Mutations in a nanobody designed against a sesame pentatricopeptide repeat protein

The site posed a problem of mixed chemistry: on a largely helical surface, positively charged arginines lay beside histidines, a serine and small nonpolar patches. A binder had to accommodate exposed charges and cover hydrocarbon within the same small area. The target was a mitochondrial pentatricopeptide repeat-containing protein from Sesamum, possibly a single domain of it, and the binder was a 120-residue nanobody (VHH). All structures and binding outcomes described here were computed by structure prediction, and none was measured.

Target sequence: MRWPAVCSTPSSLARHCRALMRSCARHSVLGTGQKLHATVITSGLLDLPKTFLRNVILHMYAACGDVLAARKLFDEIPITQKDTVDWTMLMDCYSRGGLSMDALSLFVSMRREGY

Starting nanobody sequence: EVQLVESGGGLVQPGGSLRLSCTTSTSSFSIYERGWYRQAPGKQRELVASIIVFDITVYADSMKGRFTISRDNARNTVFLEMNNLTTEDTAVYYCNAMVELPDGSDEEYWGQGTQVTVSS

Backbone model:
Amino acid sequence: MRWPAVCSTPSSLARHCRALMRSCARHSVLGTGQKLHATVITSGLLDLPKTFLRNVILHMYAACGDVLAARKLFDEIPITQKDTVDWTMLMDCYSRGGLSMDALSLFVSMRREGY
Amino acid sequence: EVQLVESGGGLVQPGGSLRLSCTTSTSSFSIYERGWYRQAPGKQRELVASIIVFDITVYADSMKGRFTISRDNARNTVFLEMNNLTTEDTAVYYCNAMVELPDGSDEEYWGQGTQVTVSS
């Protein structure tokens, strides 16, 4: 077992940011997640291929109840890079926020896309 | 597979202090979070403290100021320093680890637990 060392490559840094974002979602610590999101942006990590950082950040915002931030990231992810969890977490976030019509609209879109 | 071994529990008087330790076995998997949870009789298991990559810590609100989580990476050990204990802190304390598997999925591991009893 090994704790992460100081990250020296973009890929290693992206991996650690992904893990941190999952932890922020699990503990519902929105403030930490927002600071990490800003760090991801300023570090240029969102431009790296196949990191799935946008997906994990979406999941963090949805878990923390920030539906507007979650929706913005959802819209930024290309349809070919979305997975079922992206859709279901955003729908759940809408539902918990009392936005049932938005959740239904998203479900219809999900079915139309073949999810 | 990750194994967690807790130590440091026991009986202590109110106002006392304890230090819990959790040593993690060597693993080929990346552990990205370790923490302490507790469960009092008849209650649900609750977070006490977690330490994440880059030494970011999370504490349950009721634990702030009394409990401190820390780690010693050279010994693969995480600690929970508990101060100013009250009878309400009596519980079984569990070490927890979150692991990122090679396929990108997460797996959660638990220790066997160590009893902490605060009694006059």
């Amino acid at each position: 077992m090994r704790w992460p060392a100081v990250c020296s490559t973009p890929s290693s840094l992206a991996r650690h940011c992904r893990a941190l974002m999952r932890s922020c979602a699990r503990h519902s610590v929105l403030g930490t997640g927002q600071k990490l999101h800003a760090t991801v942006i300023t570090s240029g990590l969102l431009d790296l291929p196949k990191t799935f950082l946008r997906n994990v950040i979406l999941h963090m915002y949805a878990a923390c109840g920030d539906v507007l931030a979650a929706r913005k990231l959802f819209d930024e992810i290309p349809i070919t890079q979305k997975d079922t969890v992206d859709w279901t977490m955003l729908m759940d976030c809408y539902s918990r926020g009392g936005l049932s019509m938005d959740a239904l609209s998203l479900f219809v879109s999900m079915r139309r896309e073949g999810y | 597979e990750v194994q967690l071994v807790e130590s440091g529990g026991g009986l202590v008087q109110p106002g006392g202090s304890l230090r819990l330790s959790c040593t993690t076995s060597t693993s080929s998997f990346s552990i990205y979070e370790r923490g302490w949870y507790r469960q009092a009789p008849g209650k649900q298991r609750e977070l006490v403290a977690s330490i994440i990559v880059f030494d970011i810590t999370v504490y349950a609100d009721s634990m702030k100021g009394r409990f401190t989580i820390s780690r010693d990476n050279a010994r693969n050990t995480v600690f929970l320093e508990m101060n100013n204990l009250t009878t309400e802190d009596t519980a079984v304390y569990y070490c927890n680890a979150m692991v990122e598997l090679p396929d990108g999925s997460d797996e959660e591991y638990w220790g066997q637990g160590t009893q902490v009893t605060v009694s006059s």

Residues were numbered sequentially along each chain, without an antibody numbering scheme. In the starting model, the nanobody's CDR2 loop lay against target H16 and L20, while E33 in CDR1 met target S23, R26 and H27. CDR3 faced the target arginines R18, R22 and R26. Each candidate was made from the best design so far, called the reference, and compared with it. All mutations were in the nanobody.

1. The first candidate was F54→S + V58→T, both in CDR2. F54 had packed against target C7, H16 and L20, and V58 against target H27. The modelled interface deteriorated, and the starting design remained the reference. The candidate could not be placed on the target with confidence. Both mutations replaced hydrocarbon with a hydroxyl-bearing group, so lost nonpolar packing was a likely cause, although their shares could not be separated.

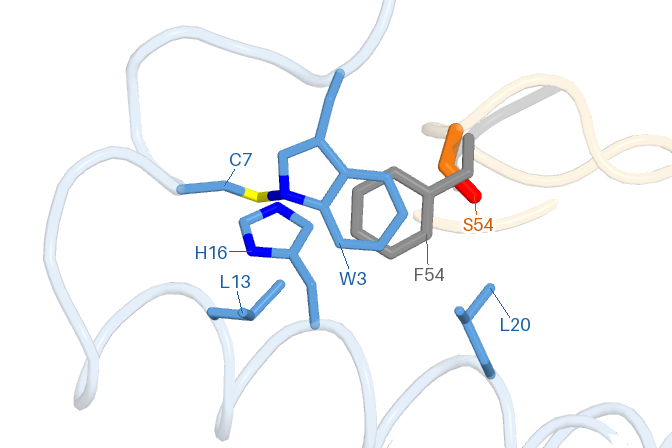
F54→S near target W3, C7, L13, H16 and L20, with the old side chain in gray, the new one in orange and target residues in blue. Throughout, dashed lines are the polar contacts of just the one model drawn; some don't hold up in repeat predictions, and the text doesn't count them.

2. I52→E put an acid in CDR2, where the isoleucine had rested on target L20 and S23. It was predicted to be harmful and was dropped. No reliable binding pose emerged. Although the site was rich in arginine, this position faced a leucine, and a carboxylate there would probably have shed water without gaining a charged partner.

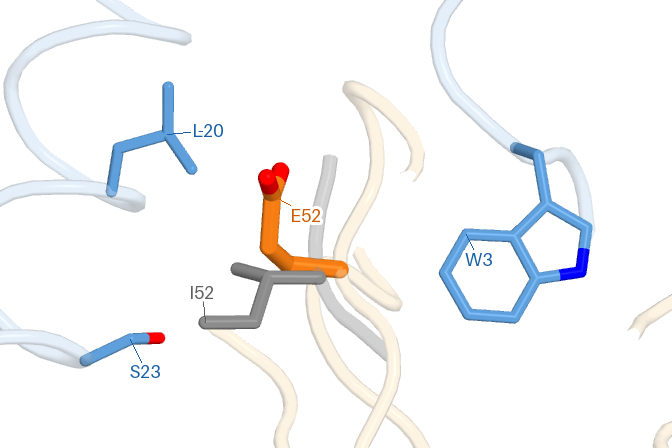
I52→E laid onto the earlier design's pose, with target W3, L20 and S23.

3. T26→F + D106→K altered CDR1 and CDR3. Nanobody T26 had no steady contact with the target, whereas D106 packed against target R22 and formed a salt bridge with it. The pair was predicted to be damaging, and the reference stood. The binding geometry became uncertain. A positive lysine facing an arginine was the more obvious liability, but an effect of the phenylalanine could not be excluded.

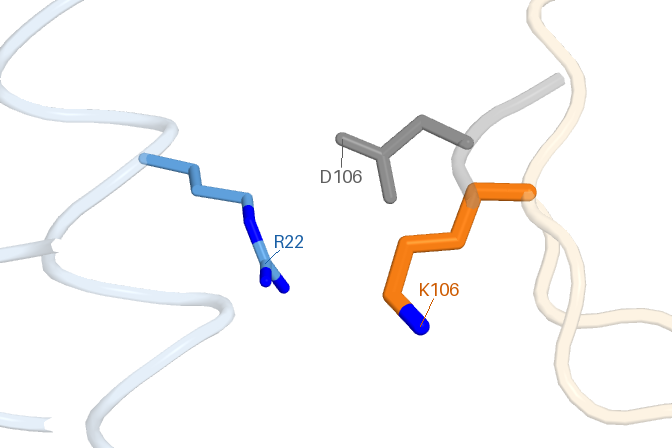
D106→K beside target R22.

4. Y32→F + I52→Y removed a hydroxyl from the CDR1 ring that lay on target A19, and introduced an aromatic ring at the CDR2 contact with target L20 and S23. Relative to the reference, the modelled interface deteriorated, so neither mutation was kept. The prediction offered no dependable arrangement of the two chains. Tyrosine may have been too bulky for the isoleucine's space, though Y32→F could also have contributed.

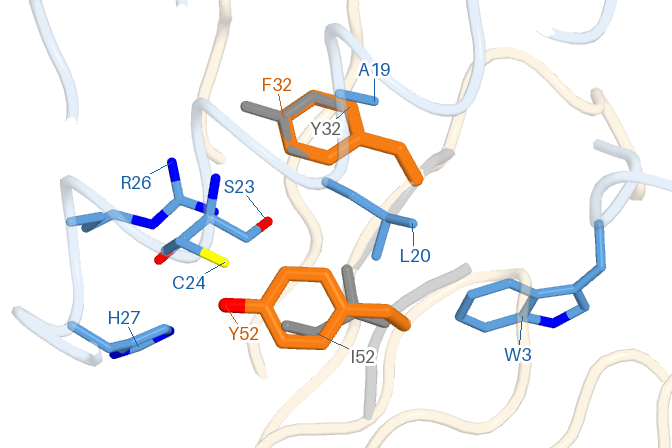
I52→Y and Y32→F laid onto the earlier design's pose, with target W3, A19, L20, S23, C24, R26 and H27.

5. E33→W replaced a CDR1 glutamate that hydrogen-bonded to target S23 and H27, packed on that histidine and formed a salt bridge with target R26. This mutation was predicted to be harmful and was set aside. It left no trustworthy pose. Tryptophan lacked both the charge and the hydrogen-bond acceptors of glutamate, which probably explained the result.

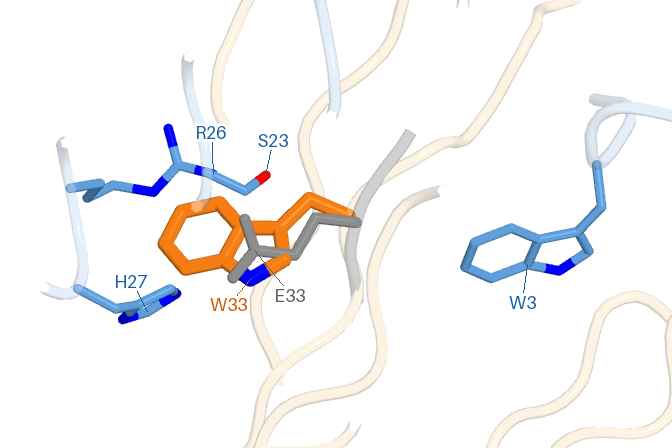
E33→W laid onto the earlier design's pose, with target W3, S23, R26 and H27.

6. S27→Q + I31→V changed two CDR1 residues that made no lasting contact with the target. The pair was predicted to be harmless but brought no gain, and the reference was unchanged. Neither new side chain engaged the target steadily, consistent with positions outside the binding surface.

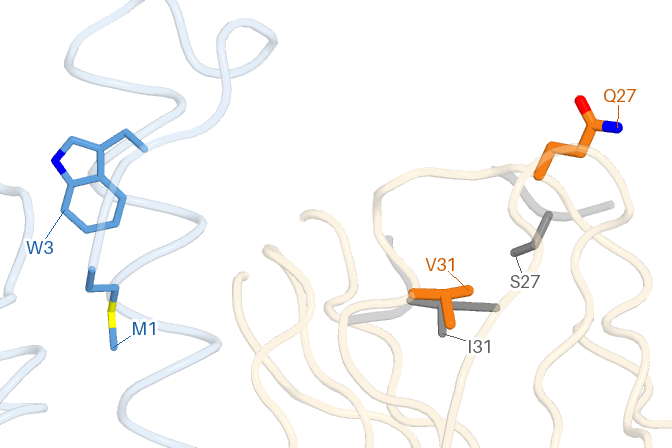
I31→V and S27→Q, with target M1 and W3.

7. Y32→L exchanged the aromatic ring on target A19 for a branched aliphatic side chain. The modelled interface deteriorated, and the tyrosine was retained. With no confidently placed complex, the contacts gave no explanation. Hydrophobic character alone was evidently insufficient at this position.

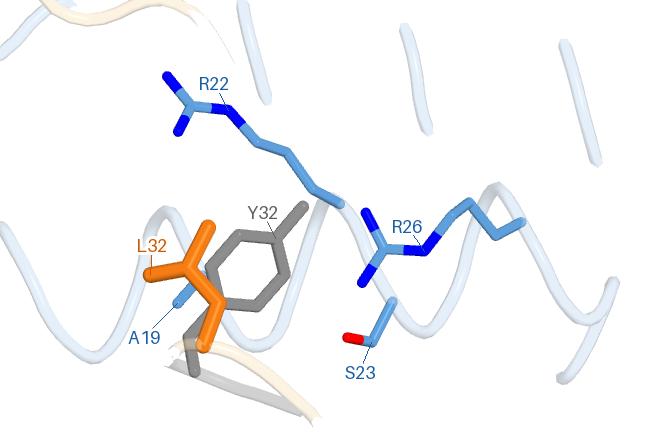
Y32→L, with target A19, R22, S23 and R26.

8. In S30→A + D106→M, the CDR1 serine had only grazed target R15, while the CDR3 aspartate had been paired with target R22. The combination was predicted to be damaging and was not carried forward. Its position on the target was poorly defined. Methionine could lie along an arginine but could not balance its charge, so the missing salt bridge was a plausible cause, with the role of S30→A unresolved.

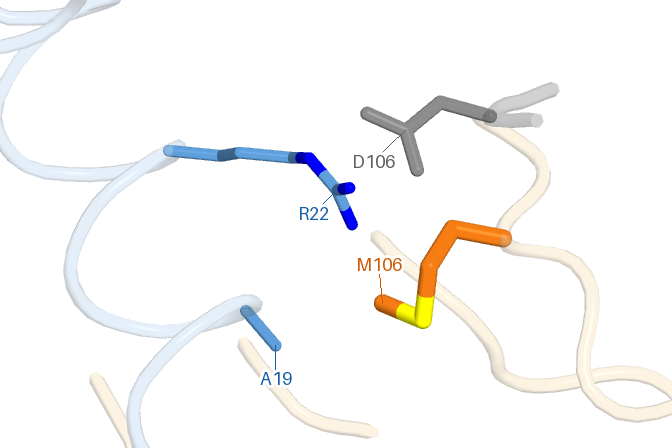
D106→M, with target A19 and R22.

9. M98→E introduced an acid where the CDR3 methionine had packed against target R26. The prediction marked it as harmful, and the reference stayed in place. No convincing pose was obtained. A new salt bridge might have been expected, but nanobody E33 already paired with that arginine. A second carboxylate may have repelled the first while giving up useful nonpolar contact.

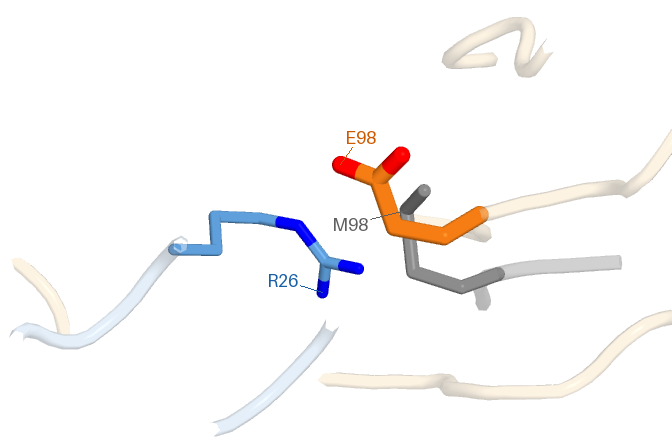
M98→E beside target R26.

10. V53→L + M98→E combined the same acid with a longer CDR2 side chain, at a position where valine had touched target H16 and L20. The modelled interface deteriorated, and the candidate was discarded. Its placement was again unreliable. Because M98→E had been unfavorable alone, the result said little about leucine at position 53, except that it did not rescue the acid.

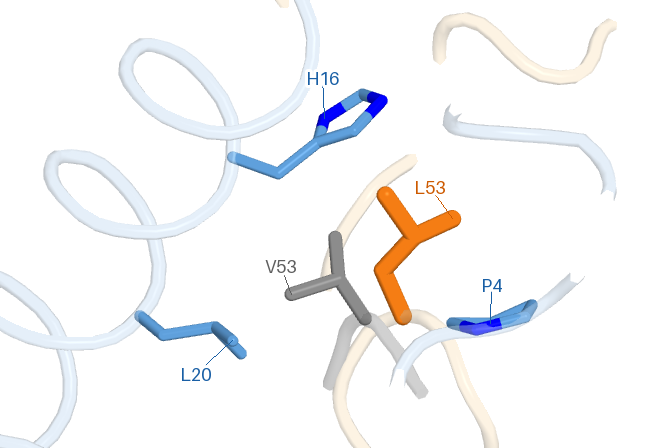
V53→L, with target P4, H16 and L20.

11. I31→N + R34→I altered two CDR1 residues, neither of which had held a steady contact with the target. Together they were predicted to be damaging, and both were rejected. The complex had no well-defined geometry, and lost contacts could not account for that. An indirect effect on the loop or the nanobody's own packing was possible.

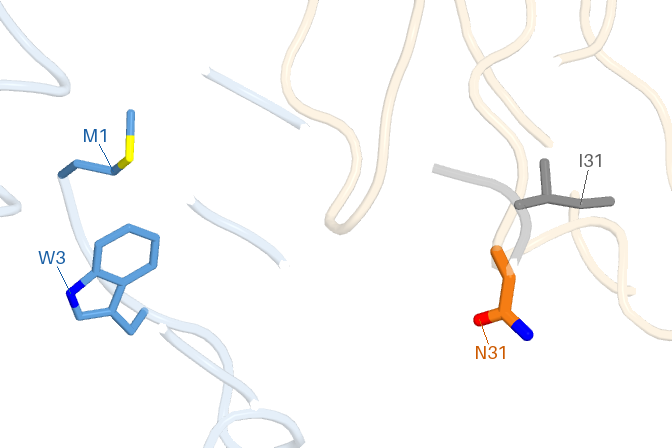
I31→N, with target M1 and W3.

12. Y32→N + I56→V shortened the CDR1 side chain on target A19 and the CDR2 side chain on target L20. The modelled interface improved, and this candidate became the reference. N32 still packed on A19 and V56 on L20, while nanobody E100 lost its salt bridge with target R22. These contacts did not explain the gain. Smaller side chains may have let the loops settle more comfortably, and asparagine may have suited the polar surroundings of A19 better than leucine had, but neither mutation was tested alone.

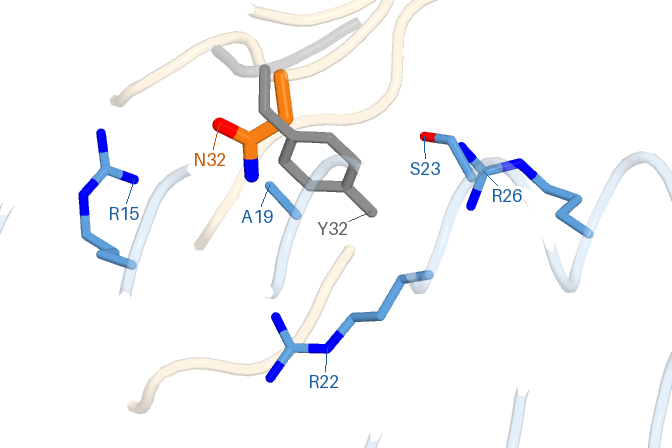
Y32→N, with target R15, A19, R22, S23 and R26.

13. M98→W + G104→I enlarged two CDR3 residues. In the reference, M98 lay against target R26 and G104 made only marginal contact with target R22. The pair was predicted to be advantageous and was carried forward as the new reference. W98 packed on R26, while I104 packed on target R18 and F52 and made a backbone hydrogen bond to R22. Nanobody V53 gained contact with target A19, and E100 exchanged a salt bridge with target R15 for bridges with R18 and R22. Aromatic rings pack well against arginine, and isoleucine supplied nonpolar surface that glycine lacked, so either or both could have produced the gain.

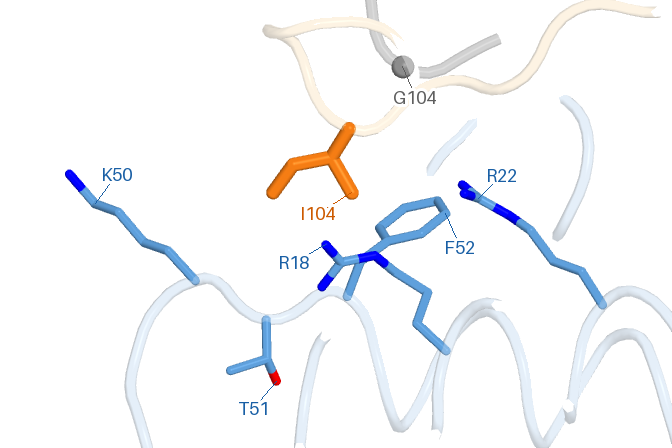
G104→I, with target R18, R22, K50, T51 and F52.

14. I52→H + D106→W placed rings in CDR2 and CDR3. The isoleucine had packed on target L20 and S23, and the aspartate by now formed salt bridges with target R22 and R26. The modelled interface deteriorated sharply, and the reference was kept. No credible pose remained. The candidate had probably disturbed both an aliphatic contact and a charge pairing, though the cost of each was unknown.

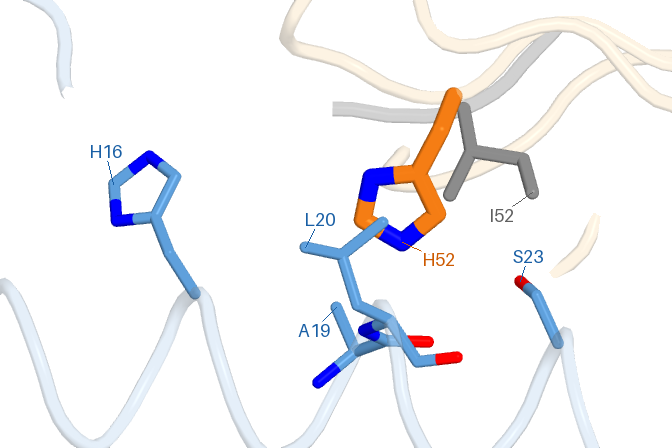
I52→H laid onto the earlier design's pose, with target H16, A19, L20 and S23.

15. E33→P removed the carboxylate that bonded to target S23, R26 and H27. It was predicted to be severely damaging and was abandoned. The nanobody could not be positioned reliably. As with tryptophan, the polar network could no longer form, and proline may also have distorted the backbone.

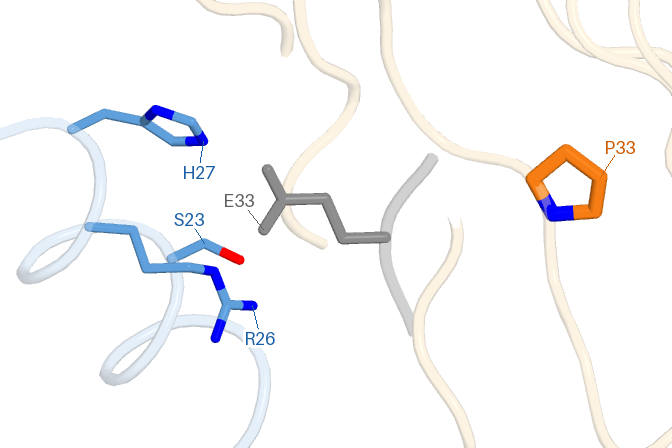
E33→P laid onto the earlier design's pose, with target S23, R26 and H27.

16. D106→Y changed only the aspartate that packed on target R22 and paired with R22 and R26. The mutation was predicted to be harmful, so D106 stayed. Tyrosine still packed against R22, but the salt bridges were gone. This isolated comparison suggested that packing could not substitute for negative charge here, in agreement with the candidates carrying lysine, methionine or tryptophan.

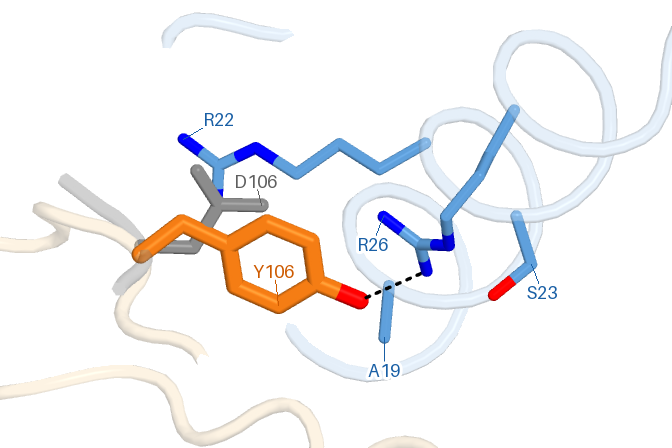
D106→Y, with target A19, R22, S23 and R26.

17. S50→F + V53→I added bulk to CDR2, where S50 had brushed target H27 and V53 had packed on target H16, A19 and L20. The modelled interface deteriorated, leaving the reference as it was. F50 packed on H27, and I53 kept H16 and L20 but lost A19. Nanobody F54 also lost contact with L20, and V58 with H27. The larger side chains appeared to displace existing packing.

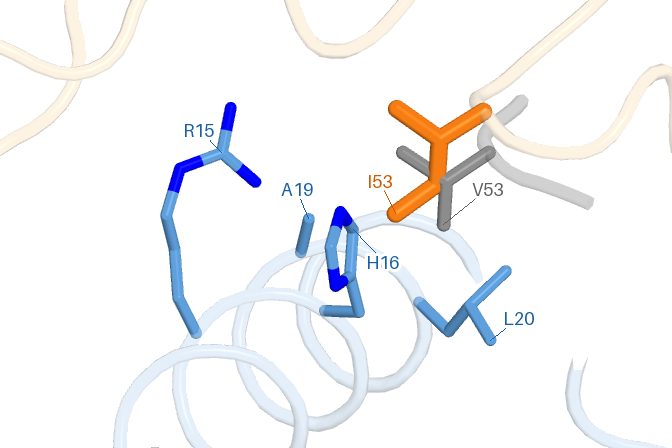
V53→I, with target R15, H16, A19 and L20.

18. E100→Q + I104→N put neutral amides in CDR3. E100 had formed salt bridges with target R18 and R22, while I104 had packed on target R18 and F52 and bonded to R22 through its backbone. The pair was predicted to be tolerated, without advantage, and was not adopted. The pose shifted, with Q100 hydrogen-bonding to target H16, and N104 bonding to and packing on target R15. Nanobody N32 gained target L20, and F54 gained target M1 and T32, whereas I52 lost L20 and V53 lost H16 and A19. The new contacts apparently offset the old ones, so the result did not show that the original residues were idle.

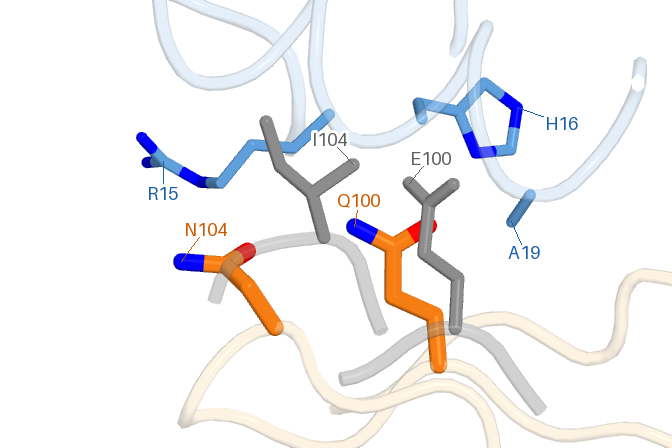
I104→N and E100→Q, with the old binder laid onto the new pose and target R15, H16 and A19 drawn.

19. I52→L moved the branch point of the CDR2 side chain that packed on target L20 and S23. The modelled interface improved, and the candidate became the reference. Leucine touched the same target residues, so the contacts alone did not explain the gain. It probably fitted the space better while preserving the size and aliphatic character that glutamate, tyrosine and histidine had not matched.

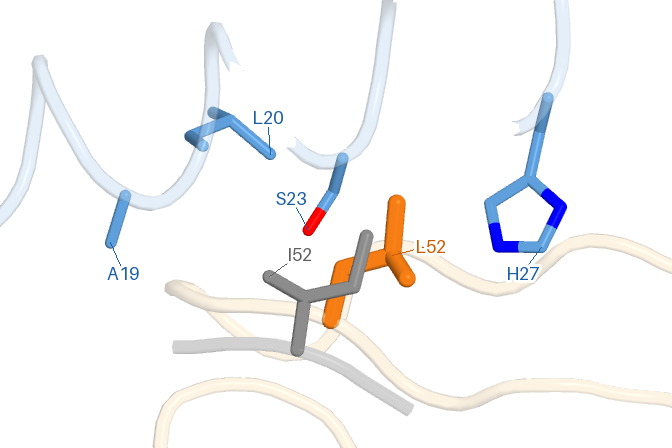
I52→L, with target A19, L20, S23 and H27.

Candidate 19 was the best design overall, carrying Y32→N + I52→L + I56→V + M98→W + G104→I. It was predicted to be far better than the starting nanobody, although confidence in its modelled interface was only moderate.

Final nanobody sequence: EVQLVESGGGLVQPGGSLRLSCTTSTSSFSINERGWYRQAPGKQRELVASILVFDVTVYADSMKGRFTISRDNARNTVFLEMNNLTTEDTAVYYCNAWVELPDISDEEYWGQGTQVTVSS

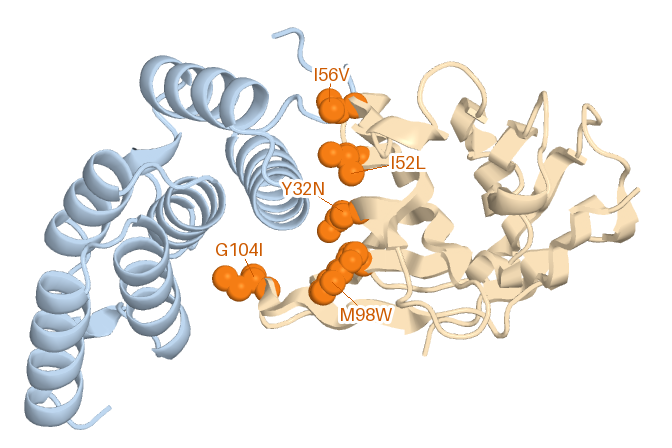
The whole final complex, with the target in pale blue, the nanobody in pale orange and side chains that differ from the start as orange spheres.

Overall, the predictions favored acids at specific places. Nanobody E33, facing target S23, R26 and H27, and D106, facing target R22 and R26, had the clearest support, since every candidate that replaced either fared worse. E100 paired with target R18 and R22 but could be exchanged along with I104 in a shifted pose. Acids at nanobody positions 52 and 98 were disfavored despite the target's many arginines.

Around target H16, A19 and L20, the predictions favored closely fitting nonpolar side chains in CDR2: leucine at 52, valine at 53 and 56, and phenylalanine at 54, which also reached target W3, P4 and C7. Nanobody L47 and V58 covered target H27. Asparagine at 32 was favored alongside valine at 56, and tryptophan at 98 alongside isoleucine at 104, the latter pair packing on target R26, R18 and F52. The changes to avoid were loss of the acids at 33 and 106, charge or rings at 52, leucine at 32, joint polar replacement of 54 and 58, and added bulk at 50 and 53 together.